A helical minibinder against a ParB/Sulfiredoxin domain-containing protein

The surface covered by the binder ran from a helical patch of the target, where aliphatic side chains lay beside charged ones, across several polar loops to a strand near the end of the chain. The target was a ParB/Sulfiredoxin domain-containing protein from Pseudomonadota, and the binder was an 80-residue miniprotein that met it mainly through two helices.

Target sequence: MQTIYTIHAPDSEKLEHVIAEMRERGAPTIRVVDCGDFFMALEGSHRVPAAAVLGITPTLVVLEQDDLVDADSLDWQDYLQAGQQYTAAELAGEVRGHGNCSYSFDKL

Starting binder sequence: NHHLKGMSPAGKREWIRERFIRHTLQFPKSVESTFHVYALFAKRNGSLSERQLREFIQNILNHIRDFKRKVEKLLEELAQ

The two are predicted to dock like this:
Amino acid sequence: MQTIYTIHAPDSEKLEHVIAEMRERGAPTIRVVDCGDFFMALEGSHRVPAAAVLGITPTLVVLEQDDLVDADSLDWQDYLQAGQQYTAAELAGEVRGHGNCSYSFDKL
Amino acid sequence: NHHLKGMSPAGKREWIRERFIRHTLQFPKSVESTFHVYALFAKRNGSLSERQLREFIQNILNHIRDFKRKVEKLLEELAQ
Repeated sequence: MQTIYTIHAPDSEKLEHVIAEMRERGAPTIRVVDCGDFFMALEGSHRVPAAAVLGITPTLVVLEQDDLVDADSLDWQDYLQAGQQYTAAELAGEVRGHGNCSYSFDKL
Repeated sequence: NHHLKGMSPAGKREWIRERFIRHTLQFPKSVESTFHVYALFAKRNGSLSERQLREFIQNILNHIRDFKRKVEKLLEELAQ
């Protein structure tokens, strides 16, 4: 059992659209940071819950601790400083315990 | 914090007001979409599993915690 968190809840209308697309396309690929007890998705606020509803396990791209992420590339303005780069390790620290949506998946 | 540095008192109050409105509008949408996800689970399975029910409840609690934390931060900024 593997837990993936997203910071944002999906928009319900968009979620239905993404579910329909995913039935055709299969498992999404999602960039994540390793937070120890769970993964935090950098993207896929709609793709992660859509995969969960369909019973499809996402393919995870786990960032290495020193990988850099621009805060402006994420829709996390309430959690990160605008214009700043973060390492994956820093992101894991910033978001630990702040994941708002959790979904469980079978391990790959 | 650094974003508010050097802002006039009126500018700071307007920044806080805009963020409070945004958080207040976002919170019920997050709750509604969480209900929607778990309604879809229930449709597929006829009911929610124990694990899915725990996830549902936890996700609602997380939205409450997140909203509370964001609003508390705005109150702290007003009180400074």

Every structure and outcome described here came from computational prediction, and none from an assay. Each round placed a mutation in the running best, which was at first the starting design, and compared the variant with it.

The first round tried R22Y, in the binder's first helix, and left predicted affinity about as it was. Arg22 had formed a salt bridge with Asp78 in a target loop, whereas the tyrosine found no lasting partner. The binder's Lys70 also lost its bridge to Asp78. Neither ion pair appeared essential, perhaps because the binder's Arg19 still paired with the same carboxylate.

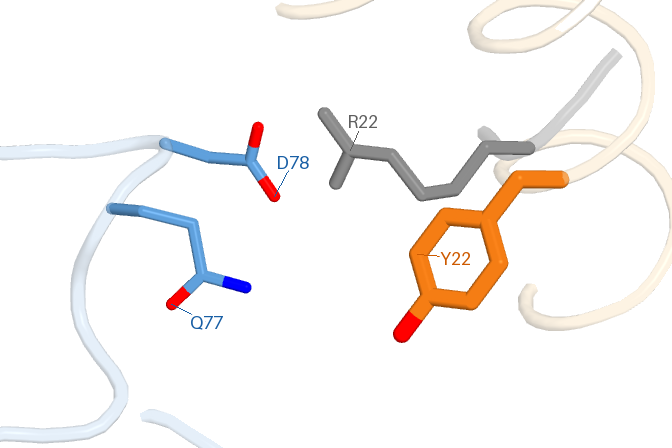
R22Y beside target Gln77 and Asp78, with the old side chain in gray, the new one in orange and the target's residues in blue. These views use one predicted model apiece and draw its polar contacts as dashes; the text counts only contacts that most of the models share.

Variant R22K was predicted to preserve affinity, and the running best stayed the same. Lysine retained the positive charge and the salt bridge with target Asp78. Elsewhere, the binder's Glu55 lost its hydrogen bond to the backbone of target Ser104 at no evident cost.

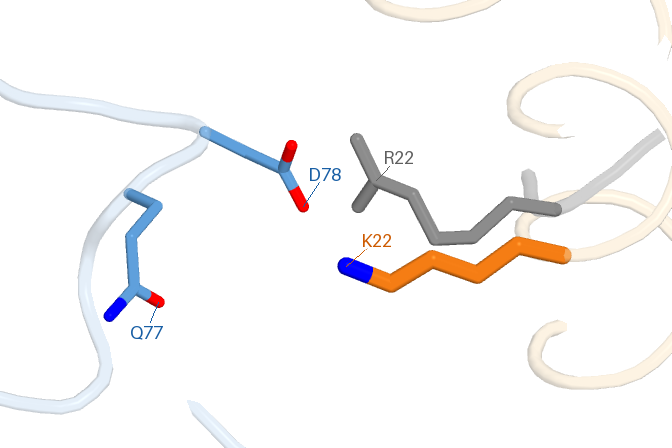
R22K shown with target Gln77 and Asp78.

When the binder took on K70V, in its second helix, the result was a predicted loss of binding. Lys70 had rested against target Asp78 and Tyr79, forming a salt bridge with the former and a hydrogen bond with the latter. The short, nonpolar valine held neither. Binder His23 gained a hydrogen bond to Asp78, while binder Asp66 lost one to target Asn100. The mutation was dropped.

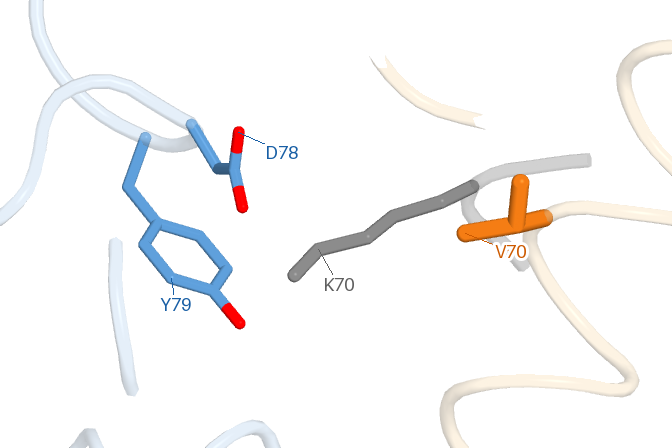
K70V beside target Asp78 and Tyr79.

With K70Y, modelled binding weakened, and lysine was retained. The ring lay against target Asp78, and binder His23 again bonded to that residue, but the salt bridge and the contacts with target Tyr79 were gone. Since the bridge had been lost harmlessly in the first round, separation from Tyr79 was a plausible reason for the cost of both replacements.

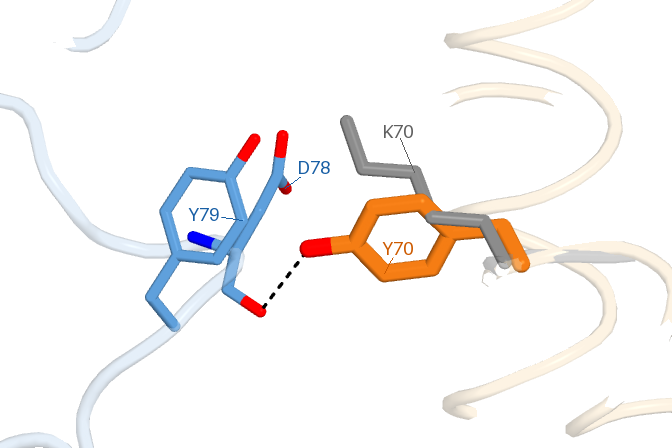
K70Y beside target Asp78 and Tyr79.

The mutation R65A, also in the second helix, left computed affinity essentially unchanged and was not adopted. Arg65 had made hydrogen bonds to target Asn100 and to the backbone of Gly97 and Gly99. Alanine kept none of these, and binder Asp66 lost its bond to Asn100 as well. Such bonds may have offered little net gain, since polar groups at a surface can bond to water instead.

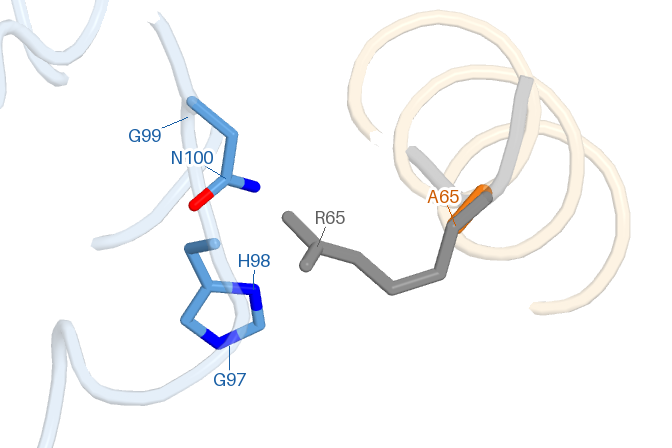
R65A next to the target loop from Gly97 to Asn100.

Variant E32P was predicted to lower affinity and was set aside. Glu32, in the first helix, had formed a hydrogen bond with target Ser12, which proline only grazed. Binder His36 picked up a bond to Ser12, but binder Ser33 and Arg69 lost their packing against target Pro10 and His98, respectively. Proline lacks the amide hydrogen that a helix uses, so backbone strain may have added to the loss of the glutamate.

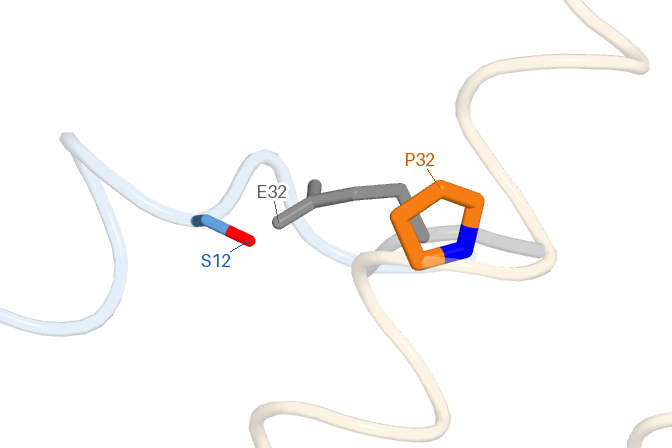
E32P shown with target Ser12.

Giving the binder R51N produced no appreciable change in predicted binding. The long arginine, in the second helix, had lain against target Met1 and Ser104, and the shorter asparagine scarcely reached them. That packing seemed to contribute little, and the starting design remained the running best.

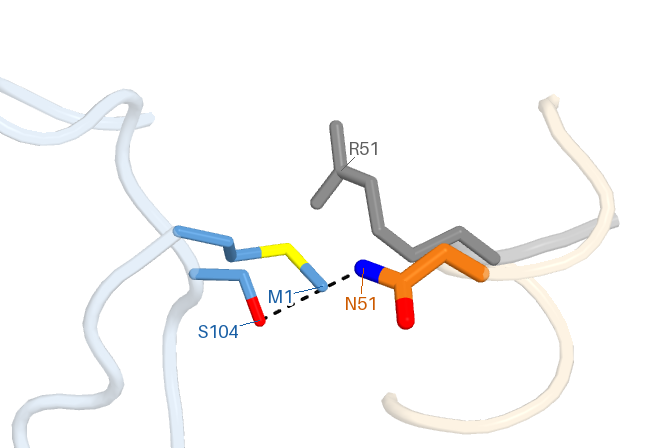
R51N near target Met1 and Ser104.

With L40F, predicted binding weakened sharply. Leu40, in the first helix, had fitted against Glu16 and Val53 on the target's helical patch. Phenylalanine touched these and also Leu15 and Ile19, while binder Arg51 drew away from target Ser104. The wider contact did not explain the loss, although a rigid ring may have fitted the space less well than a branched aliphatic chain. Leucine was kept.

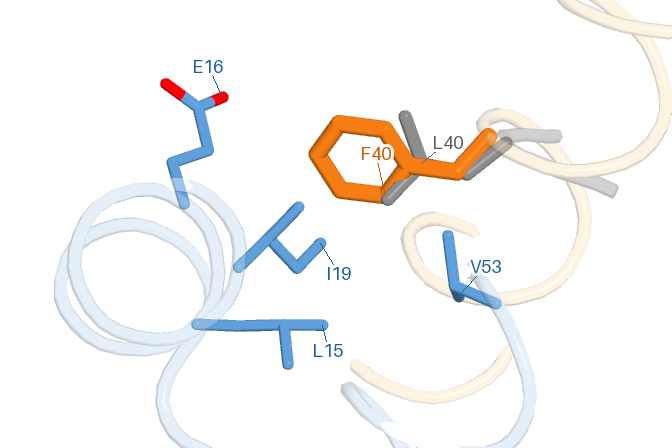
L40F among target Leu15, Glu16, Ile19 and Val53.

The mutation R44E, a turn farther along the first helix, improved predicted affinity. Arg44 had bonded to the backbone of target Val53 and Leu54 and leaned on Leu54, but it had also held a positive charge close to target Arg23. Glutamate formed a salt bridge with Arg23 and rested against Val53, so repulsion turned into attraction was the likely source of the gain. Nearby, binder His36 gained a hydrogen bond to target Ser12, binder Leu40 reached target Leu15, and binder Val37 replaced Ser33 in packing against target Pro10. This variant became the running best.

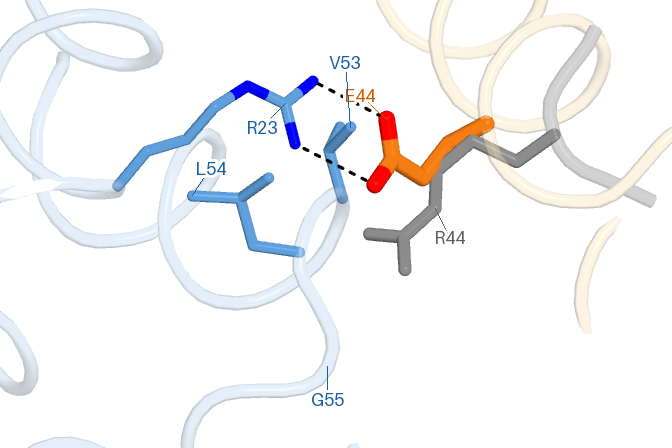
R44E with target Arg23, Val53 and Leu54.

Variant S30Y, built on R44E, was predicted to enhance affinity. Ser30, in the first helix, had only brushed target Ala9. Tyrosine lay against target His8, Ala9 and Asn100 and formed a hydrogen bond with His8, apparently filling unused space between two target loops. Binder His63 gained hydrogen bonds to Asn100, although binder Asn62 lost its bond to that residue's backbone and Lys70 let go of target Asp78. The running best now carried both R44E and S30Y.

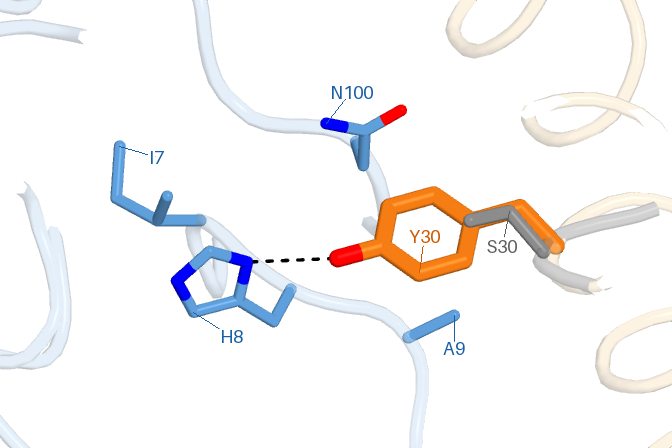
S30Y with target Ile7, His8, Ala9 and Asn100.

When this binder took on R22E, predicted binding was about the same, and the mutation was not carried forward. The salt bridge with target Asp78 disappeared, as did the packing of binder His2 against target Gln81 and of binder Val37 against target Pro10. Position 22 had now tolerated an aromatic ring, another base and an acid, which suggested that its ion pair mattered little.

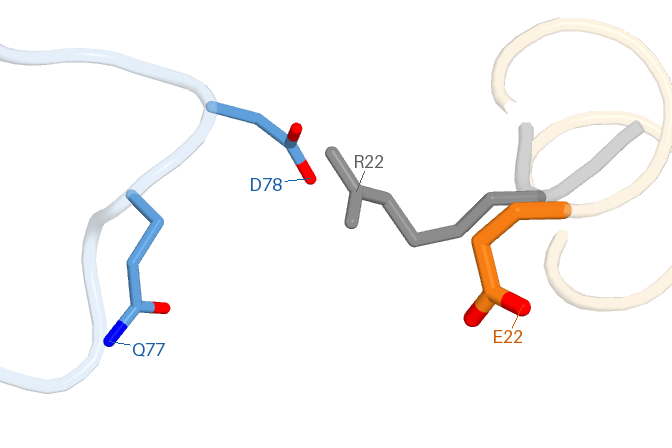
R22E beside target Gln77 and Asp78.

With F41W, in the first helix, computed binding weakened. Tryptophan covered the same target residues as phenylalanine, Ala52 and Val53. Binder Val37 gained contact with target Pro49 and binder Arg69 bonded to target His98, but binder Arg19 lost its salt bridge with target Asp78 and binder Leu40 left target Glu16. The larger indole may have shifted the helix without finding new surface of its own. Phe41 was retained.

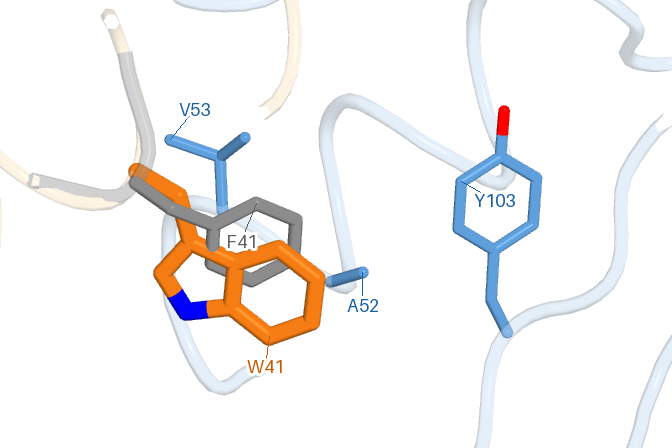
F41W with target Ala52, Val53 and Tyr103.

The mutation N62V, in the second helix, greatly weakened predicted affinity and was discarded. Asn62 had sat against target Asn100, and valine touched both Gly99 and Asn100. Binder Lys70 regained its bridge to target Asp78, but binder Tyr30 and Leu40 lost their packing against target Asn100 and Glu16, respectively, and binder Asn59 lost a hydrogen bond to target Ser102. A branched, nonpolar side chain probably sat poorly against this polar loop and disturbed its neighbours.

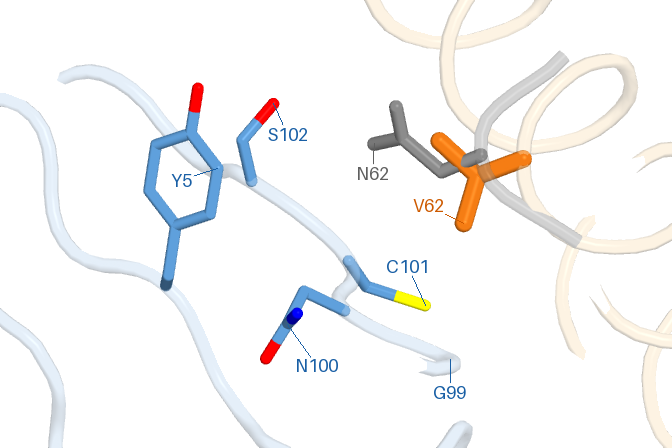
N62V with target Tyr5 and the stretch from Gly99 to Ser102.

Variant R65K was computed to preserve affinity, leaving the running best in place. Arginine had lain against target Gly97 and bonded to the backbone of Gly97 and Gly99, whereas lysine made only glancing contact with Gly97. Together with the earlier alanine variant, this suggested that the arginine's hydrogen bonds were dispensable.

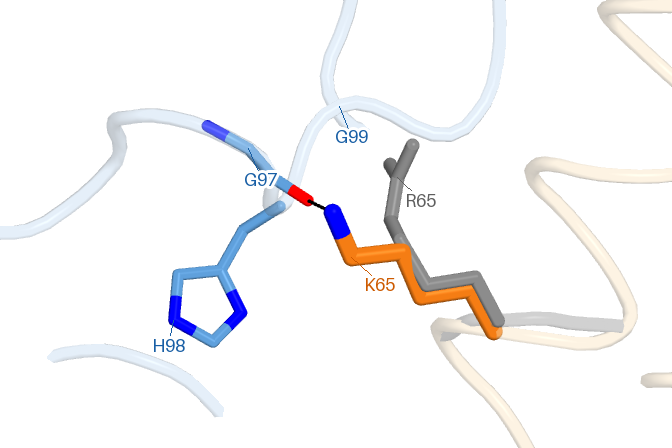
R65K beside target Gly97, His98 and Gly99.

Giving the binder T34I, in the first helix, resulted in a large predicted loss of binding. Thr34 had hardly met target Cys101, while isoleucine pressed against both Ala9 and Cys101, and binder Asp66 gained contact with target Gly99. However, binder Tyr30, a turn away, lost its hydrogen bond to target His8 and its packing against Asn100, and binder Leu40 parted from target Glu16. The added bulk seemed to displace the tyrosine, and threonine was kept.

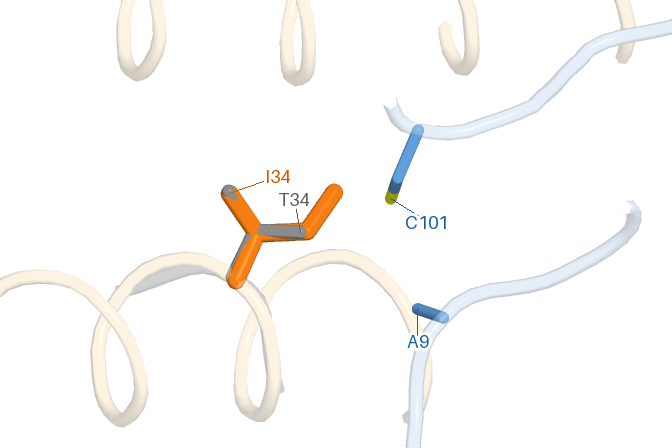
T34I with target Ala9 and Cys101.

With L40Y, modelled binding weakened, and the running best was unchanged. Tyrosine kept contact with target Glu16 and Val53, exchanged Leu15 for Ile19, and formed a hydrogen bond with Arg23. Meanwhile, binder His36 lost its bond to target Ser12, and binder Val37 and Glu44 lost their packing against target Pro10 and Val53, respectively. Both aromatic replacements had fared worse than leucine, consistent with a site suited to a smaller aliphatic side chain.

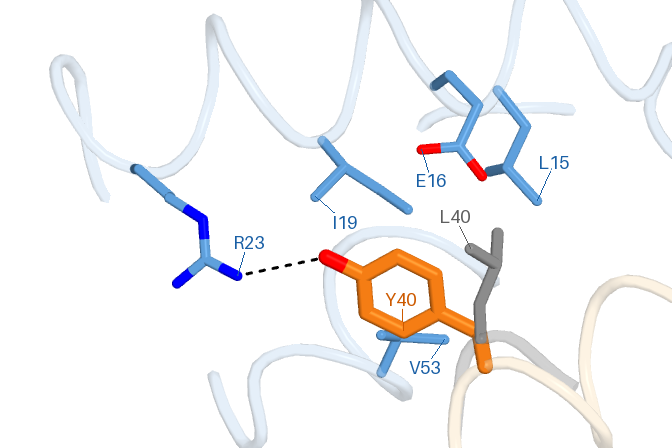
L40Y among target Leu15, Glu16, Ile19, Arg23 and Val53.

The mutation D66P, in the second helix, severely weakened predicted affinity and was rejected. Asp66 had nestled against target Tyr79 and Asn100 and formed hydrogen bonds with both, whereas proline lay against His98 and Gly99. Binder Tyr30 and Asn62 lost their packing against Asn100, and binder Arg19 lost its bridge to target Asp78. The missing carboxylate and a distorted helix could each have contributed, and this round did not separate them.

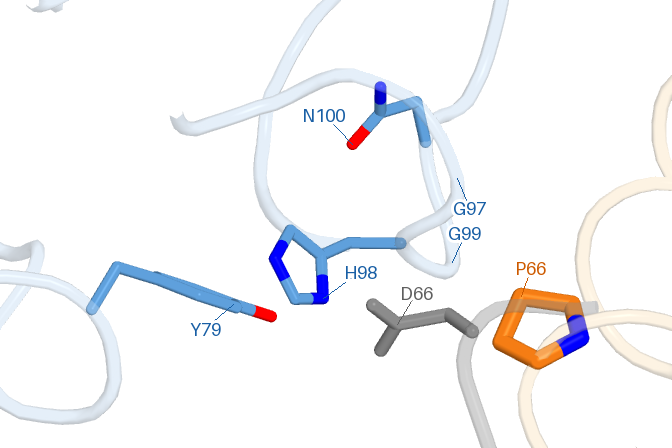
D66P with target Tyr79 and the loop from Gly97 to Asn100.

The best design overall carried R44E and S30Y. It was predicted to bind far better than the starting design, and its interface was modelled with confidence.

Final binder sequence: NHHLKGMSPAGKREWIRERFIRHTLQFPKYVESTFHVYALFAKENGSLSERQLREFIQNILNHIRDFKRKVEKLLEELAQ

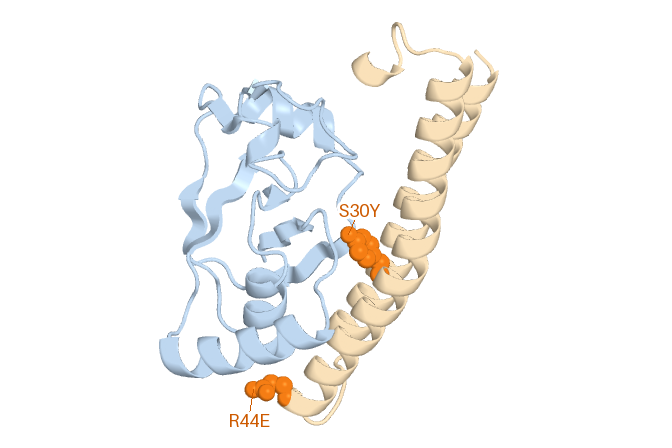
The whole final complex, with the target in pale blue, the binder in pale orange and the side chains that differ from the start as orange spheres.

Against this target, the predictions favored an acidic side chain at binder position 44, facing target Arg23, and a tyrosine at position 30, spanning target His8, Ala9 and Asn100. On the helical patch they favored the binder's Leu40 and Phe41 over the larger residues tried. Around target Asn100 and Cys101 they favored compact polar residues, namely binder Thr34, Asn62 and Asp66. Binder His36, Glu55, Asn59 and His63 supplied further hydrogen bonds, although no mutation tested them. Lysine was preferred at position 70 in the starting design, but it had no steady contact in the final one. Positions 22, 51 and 65 tolerated every replacement tried.

The predictions disfavored a positive charge beside target Arg23, proline at helical positions 32 and 66, aromatic rings at 40, tryptophan at 41, and branched nonpolar side chains at 34 and 62. A side chain that touched more of the target often fared worse when established contacts were lost around it. The predicted gains came where a mutation matched a target charge or reached surface that the binder had left largely unused.